# Designing a minibinder against a phage protein

The binder covers a mixed surface on its target, a phage protein. A short helix and neighbouring strands present aliphatic and aromatic side chains, and the loops around them carry polar and charged groups.

Target sequence: MRDYRVPKAVGGFNPQKLYTEILKSESTERWYVQKQEDKTLISNGRALYIVPGRFPLADGFIEEESLNRVVPKWEDGVYCVDTKSEMALSNKTVAKVFRKGEEDFYFNRDFFKYFADDTFEYRMPDRGDTLYVAYQGKLIALIWAIRVSK

The 92-residue starting binder: MKKVKKEDLERIIESEKSSEEAEEILKKLSAKEILELVKRIVSSPEYGSFRAIMLMIIIRNHIKDRNDPELAKAFKRLLAANPDFDFSFLVR

Predicted complex (target, then binder):
Amino acid sequence: MRDYRVPKAVGGFNPQKLYTEILKSESTERWYVQKQEDKTLISNGRALYIVPGRFPLADGFIEEESLNRVVPKWEDGVYCVDTKSEMALSNKTVAKVFRKGEEDFYFNRDFFKYFADDTFEYRMPDRGDTLYVAYQGKLIALIWAIRVSK
Amino acid sequence: MKKVKKEDLERIIESEKSSEEAEEILKKLSAKEILELVKRIVSSPEYGSFRAIMLMIIIRNHIKDRNDPELAKAFKRLLAANPDFDFSFLVR
Repeated sequence: MRDYRVPKAVGGFNPQKLYTEILKSESTERWYVQKQEDKTLISNGRALYIVPGRFPLADGFIEEESLNRVVPKWEDGVYCVDTKSEMALSNKTVAKVFRKGEEDFYFNRDFFKYFADDTFEYRMPDRGDTLYVAYQGKLIALIWAIRVSK
Repeated sequence: MKKVKKEDLERIIESEKSSEEAEEILKKLSAKEILELVKRIVSSPEYGSFRAIMLMIIIRNHIKDRNDPELAKAFKRLLAANPDFDFSFLVR
């Protein structure tokens, strides 16, 4: 019945998911925010998103003037592969599995829910376990790996 | 004096969820345990700059909320003494 198109991705993000999950939040979720001229950096402490434009902030957001200091150069990362595999963890978290060289890294699937249904590129640093996510050659997110107990 | 369990430190550092979990654990730590956590973070290259800096931001904000001047001074000194990365931008 509805004839409206879903809005196009905004810099690789699903704008409805961003609005619903972040902007309307009345929760105790702590979002750190740094507004810049043409973009907004938003982080829940485990992932950081670089969103084009500026957003009104809900109550409880934390302005953090040093948030940009965490952002690496996309060019310094090593390509990694989305294995398309997922793994259920013992605490009900579902991890997405990525491979850098011969090593697997695990990332909370929930942190990917703000991305549009589109194609992305992935890199990781030589040392460390942060996933860099890019859309059309531009870095849009950093996601923190989780350790899986063996 | 009982130290923070290894599992609690790992949950702060390795948590697969939002910062809320880390903040709840931080509330249970003594000042000495928070400083031990800071030392572990600044000395661990496998955390990478994103993880290390985000953890320090979370810890800095928690220390600020505790209103503990001795802890704040000790934290600032630890950040200034780190030879591999200058975290002084987190404090003034």

The binder's fourth helix lies across target Tyr32, Leu67, Val70 and Trp144, while its second helix and the preceding loop meet the target loops around Thr28 and Asn44. Each round mutates the running best, initially the starting binder, and is judged against it. All structures are computed, and each outcome comes from comparing modelled interfaces rather than from measurement.

1. What does p.Ile13Leu/p.Glu20Gln do to the starting binder? Result: Predicted binding is essentially unchanged, and neither mutation is kept. In the first helix, binder residue 13 only grazes target Trp144 as either isomer. In the second, Gln20 still rests on target Thr28 but trades a hydrogen bond to that residue for one to the backbone of target Glu29, plausibly an even exchange.

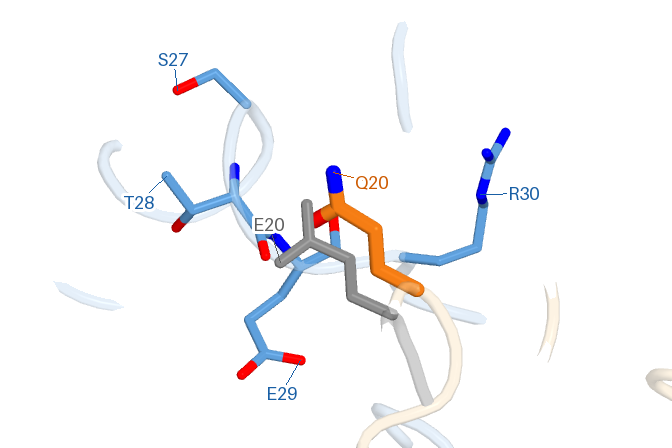
The p.Glu20Gln mutation near target Thr28 and Glu29, with the old side chain gray, the new one orange and target residues blue. Only one of the repeated predictions is pictured each time, with dashes for its possible hydrogen bonds; some don't hold up in repeat predictions, and the text doesn't count them.

2. How does p.Glu16Met/p.Ser18Thr, in the loop before the second helix, fare? Result: It is expected to make little difference, so the starting binder stays. Met16 gives up glutamate's contacts with target Asn91, Thr93, Asn108 and Ile146 and makes a backbone hydrogen bond to target Arg46. Thr18 leans on target Glu29, to which serine was hydrogen bonded. This loop seems able to rearrange at little cost.

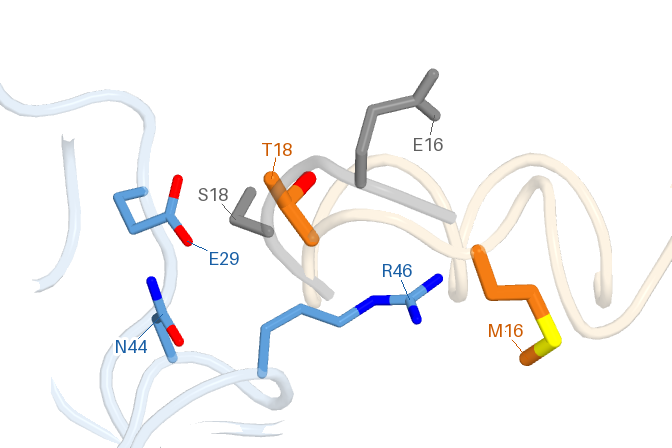
The p.Glu16Met/p.Ser18Thr pair with target Glu29, Asn44 and Arg46, the old binder laid onto the new pose.

3. What follows from p.Phe50Leu/p.Ile58Tyr in the fourth helix? Result: The pair is predicted to impair binding and is dropped. Binder Phe50 reaches a patch including target Val70, Thr130 and Leu142, whereas leucine meets only Val70. Tyr58 stays against target Tyr32, but binder Ser19 loses its backbone bond with target Asn44, and binder Leu55 leaves target Trp144. Either mutation could be shifting the fit.

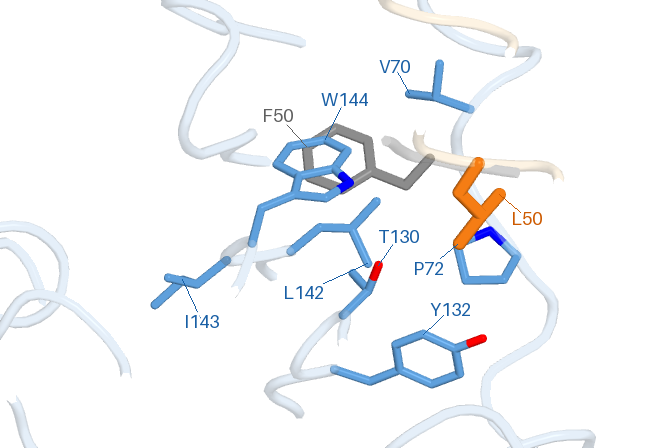
A view of p.Phe50Leu among target Val70, Thr130, Leu142 and Trp144.

4. What happens with p.Arg51Val/p.Phe89Met? Result: Predicted binding is sharply reduced, and the running best stands. Binder Arg51 forms a salt bridge with target Asp129, lies on target Trp144 and hydrogen bonds to the backbone of target Ala145. Phe89, in a late binder loop, covers target Ser66 and Arg69. The variant cannot be placed reliably, so its contacts are unknown. Valine cannot supply arginine's reach or charge, a plausible cause, though the mutations are not separated.

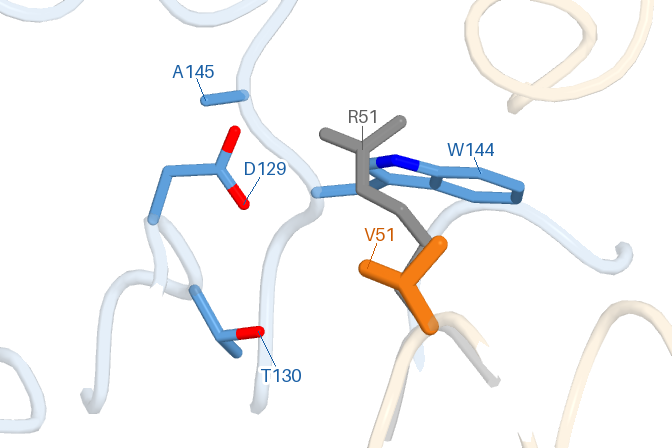
The p.Arg51Val mutation near target Asp129, Trp144 and Ala145, the variant laid onto the earlier design's pose.

5. How does the second helix respond to p.Ser19Ala/p.Glu20Lys? Result: These mutations are predicted to improve binding, and both enter the running best. Ala19 keeps the backbone-to-backbone hydrogen bond with target Asn44 and, in place of serine's hydroxyl bond, settles against target Arg30 and Tyr32. Lys20 lies along target Thr28 and Glu29 and bonds to the backbone of target Ser27. Closer packing and a positive charge near Glu29 may both contribute.

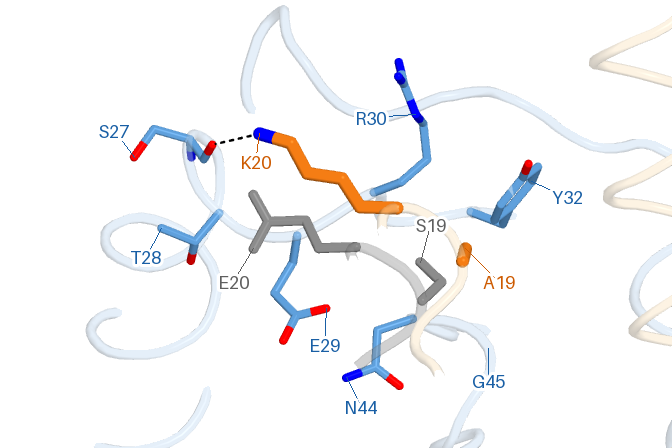
The p.Ser19Ala/p.Glu20Lys pair beside target Ser27 to Arg30, Tyr32 and Asn44.

6. What is the effect of p.Glu23Met/p.Ile53Ala? Result: The combination is expected to hurt and is set aside. Met23, in the second helix, replaces a salt bridge to target Arg30 with packing against that arginine and target Ile62. Ala53, in the fourth, still touches target Val70 but no longer target Arg69. Reduced bulk against the target helix may be responsible, although the share of each mutation is unknown.

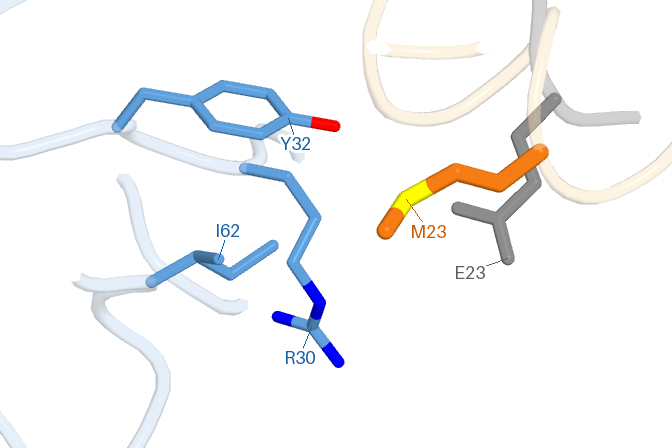
A view of p.Glu23Met with target Arg30, Tyr32 and Ile62.

7. Where does p.Glu16Asp/p.Asn82Ser, a pair of loop mutations, lead? Result: Predicted binding is improved, and both are carried forward. Asp16 keeps the negative charge on a shorter side chain and rests on target Ile146, just as Glu16 does in the running best. Binder residue 82 has no lasting contact with the target in either form. The contacts do not explain this gain.

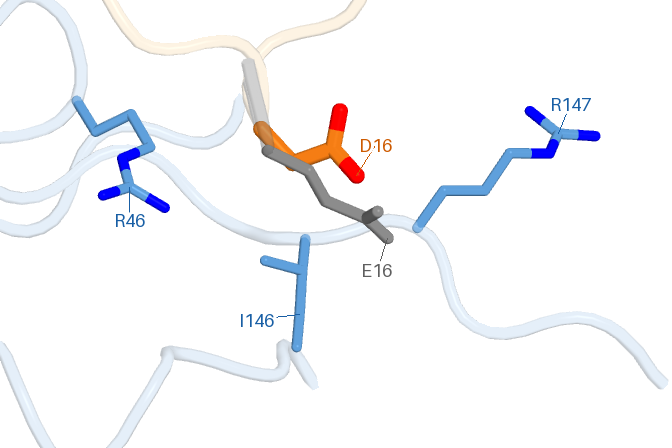
The p.Glu16Asp mutation near target Arg46, Ile146 and Arg147.

8. What comes of p.Glu10Asp/p.Phe50Ala? Result: This variant is predicted to boost binding and becomes the running best. Binder residue 10, in the first helix, makes no stable target contact before or after. Ala50 retains target Val70 while giving up the ring's contacts with target Thr130 and Trp144, so the ring is evidently dispensable. A smaller residue might let the helix sit more comfortably, but the contacts do not show this, and neither mutation is tested alone.

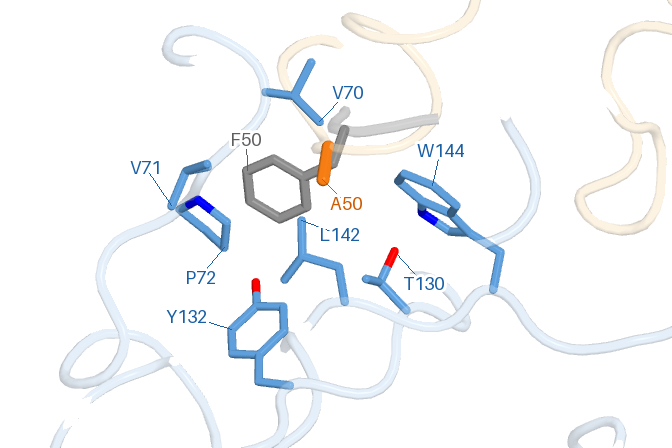
A view of p.Phe50Ala among target Val70, Pro72, Thr130 and Trp144.

9. How does p.Lys17Glu/p.Lys20Gln compare with the running best? Result: It is predicted to diminish binding, so both lysines stay. Binder loop residue 17 only brushes the target around Arg46 either way. Lys20 lies against target Thr28 and Arg30, whereas glutamine merely skims that loop. Looser packing there, or the charge reversal at binder position 17, may outweigh gains elsewhere, including a salt bridge from binder Arg51 to target Asp129.

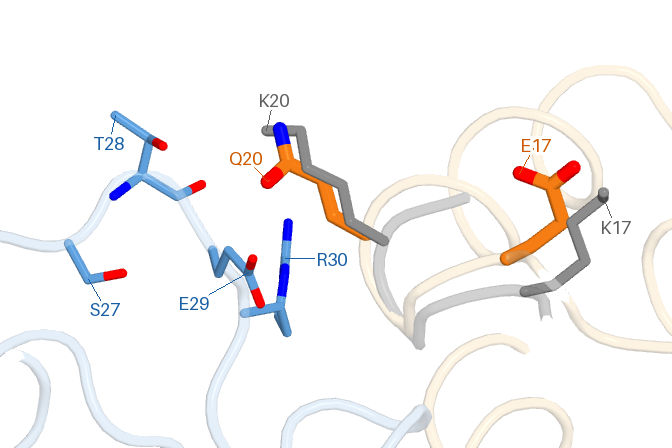
The p.Lys17Glu/p.Lys20Gln pair with target Ser27, Thr28, Glu29 and Arg30.

10. What does p.Glu46Asp/p.Ile53Leu bring? Result: Predicted binding stays about level, and the pair is not adopted. Binder loop residue 46 remains at the fringe of the site, near target Arg127. Leu53 holds on to target Val70 and lets go of target Arg69, suggesting that a side chain of similar bulk can do without that contact.

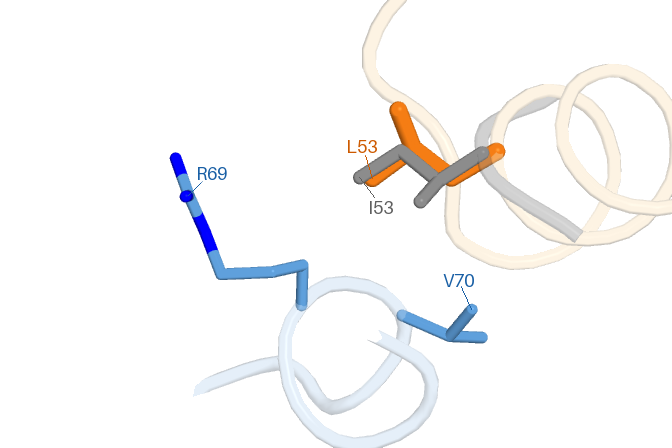
The p.Ile53Leu mutation beside target Arg69 and Val70.

11. What about p.Lys6Ile/p.Asp65Ser, in the first and fourth helices? Result: No appreciable change in binding is predicted, and the running best remains. Neither binder position engages the target consistently, before or after mutation, which probably explains why removing these charges matters so little.

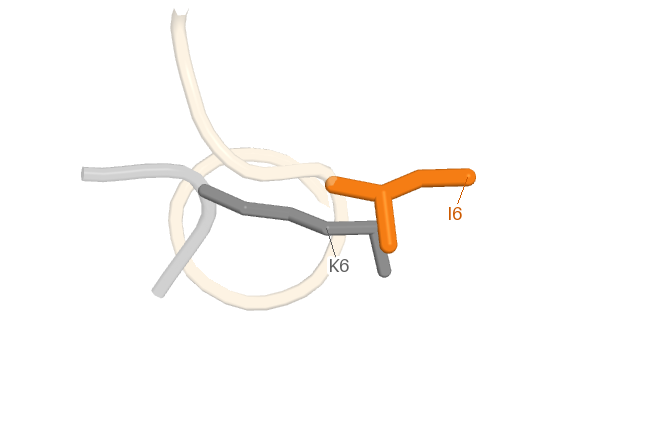
A view of p.Lys6Ile, with no target residue close enough to be drawn.

12. How does the fourth helix take p.Ile57Leu/p.Arg60Leu? Result: The pair is expected neither to help nor to hurt, and is not kept. Leu57 stays on target Glu64 and Ser66 while exchanging target Tyr32 for Leu67. Leu60 loses arginine's salt bridge to target Glu64, and binder Asn61 moves from bonding with that glutamate to touching target Tyr32. These polar links may be worth little, or the new packing may offset their loss.

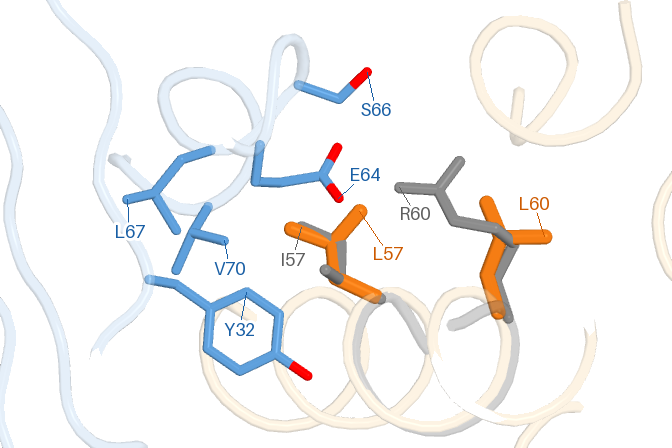
The p.Ile57Leu/p.Arg60Leu pair with target Tyr32, Glu64, Ser66 and Leu67.

13. What happens with p.Lys20Phe/p.Ile53Lys? Result: Predicted binding is much the same, leaving the running best in place. Phe20 spreads over target Thr28, Glu29 and Arg30, hinting that coverage of this loop can stand in for positive charge. Lys53 still meets target Val70, presumably through its aliphatic stem, and hydrogen bonds to the backbone of target Arg69. Binder Met54 parts from target Ser43, and binder Ile57 from target Tyr32.

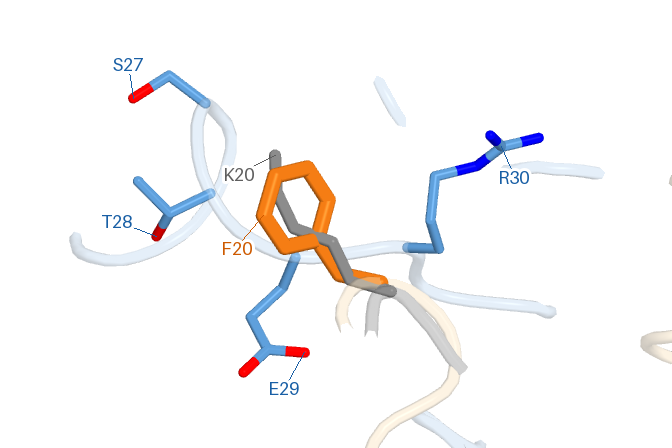
A view of p.Lys20Phe beside target Ser27, Thr28, Glu29 and Arg30.

14. What is the effect of p.Ala19Trp/p.Phe89Gln? Result: Together they are predicted to impair binding, and both are discarded. Trp19 preserves the backbone bond with target Asn44 and presses on target Tyr32, Asn44 and Gly45. Gln89 gains a hydrogen bond to target Arg69 but leaves target Ser66. The indole may crowd its site, or the target helix may prefer an aromatic cover; new contacts alone do not guarantee a better fit.

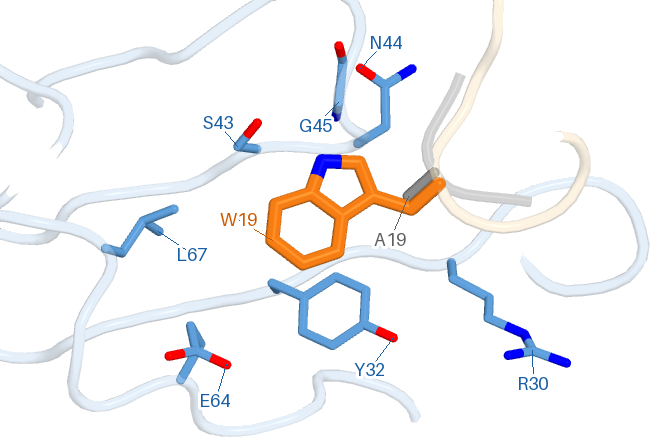
The p.Ala19Trp mutation among target Tyr32, Ser43, Asn44 and Gly45.

15. How does p.Glu14Lys/p.Glu23Tyr fare? Result: Binding is predicted to hold roughly steady, so neither is retained. Binder loop residue 14 only grazes target Arg147 with either charge. Tyr23 lies against target Arg30 without glutamate's salt bridge, while binder Arg51 regains its links to target Asp129 and Ala145. The bridge to Arg30 therefore appears replaceable in this setting.

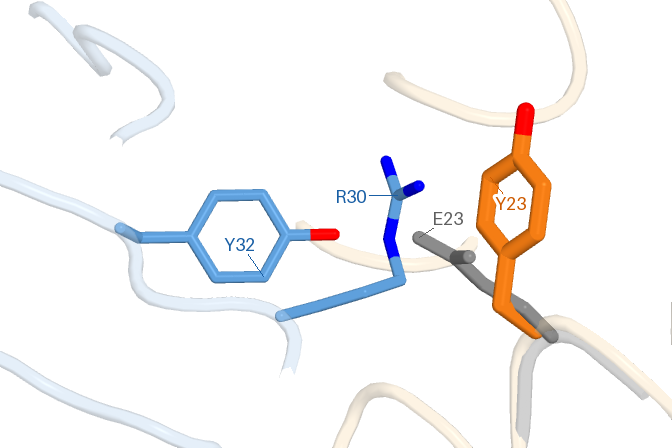
A view of p.Glu23Tyr with target Arg30 and Tyr32.

16. What follows from p.Ala50Pro/p.Arg60Lys? Result: The expected effect is about neutral, and the running best stands. Pro50 touches target Pro72 as well as Val70, and its place near the start of the fourth helix may explain why proline is tolerated. Lys60 keeps the positive charge and the salt bridge to target Glu64.

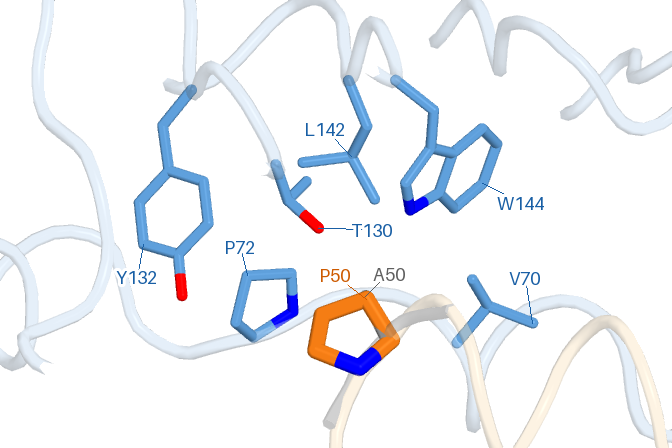
The p.Ala50Pro mutation near target Val70, Pro72 and Trp144.

17. What comes of p.Ile53Val/p.Phe89Tyr? Result: Predicted binding is practically unchanged, and the pair is not taken up. Val53 contacts target Arg69 and Val70 as isoleucine does, and Tyr89 covers target Ser66 and Arg69 as phenylalanine does. Keeping a branched side chain and an aromatic ring seems to preserve the fit.

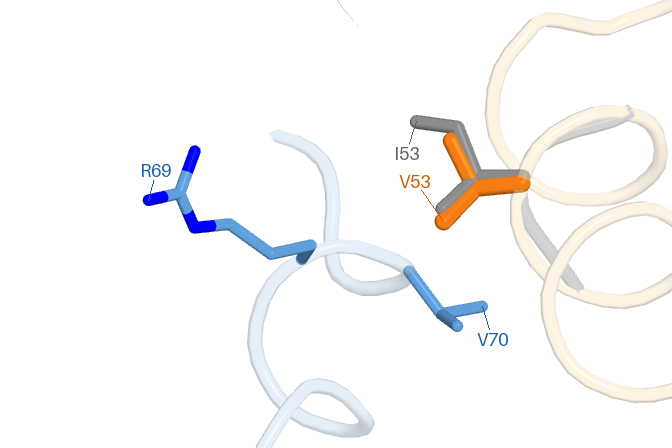
A view of p.Ile53Val beside target Arg69 and Val70.

The overall best is the design from round 8, carrying p.Glu10Asp/p.Glu16Asp/p.Ser19Ala/p.Glu20Lys/p.Phe50Ala/p.Asn82Ser. Its predicted binding is greatly improved over the start, and its interface is modelled with confidence.

Final sequence: MKKVKKEDLDRIIESDKSAKEAEEILKKLSAKEILELVKRIVSSPEYGSARAIMLMIIIRNHIKDRNDPELAKAFKRLLAASPDFDFSFLVR

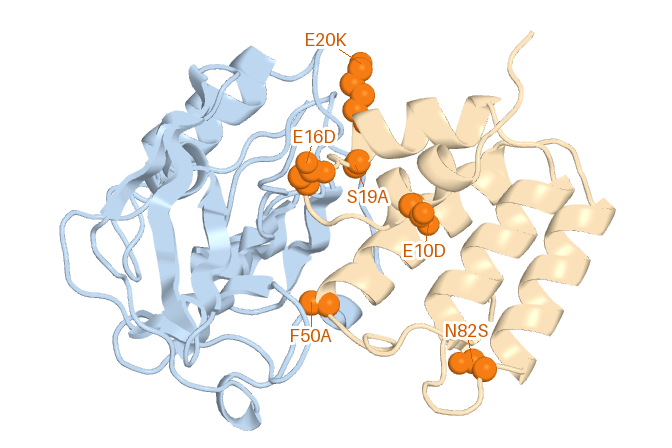
The whole final complex, with the target pale blue, the binder pale orange and side chains that differ from the start as orange spheres.

For this target, the predictions favor a largely nonpolar face on the binder's fourth helix. Met54, never mutated, sits at its centre against target Tyr32, Leu67, Val70 and Trp144, flanked by binder Ile53, Ile57 and Ile58. Alanine or proline suits binder position 50, while position 53 accepts valine, isoleucine, leucine or lysine. Binder Arg51, which finally lies on target Trp144 and bonds to the backbone of target Gly45, is worth preserving, as is an aromatic ring at binder position 89 over target Ser66 and Arg69.

On the second helix, the predictions favor a small Ala19, its backbone bonded to target Asn44, and a residue 20 that lies well along the target's Thr28 loop, such as lysine or phenylalanine. The salt bridges from binder positions 23 and 60 look negotiable. The combination most to avoid is p.Arg51Val/p.Phe89Met, followed by the pairs that put tryptophan at 19 with glutamine at 89, leucine at 50 with tyrosine at 58, methionine at 23 with alanine at 53, or glutamate at 17 with glutamine at 20. Because every round changes two residues, each single-position preference remains an inference.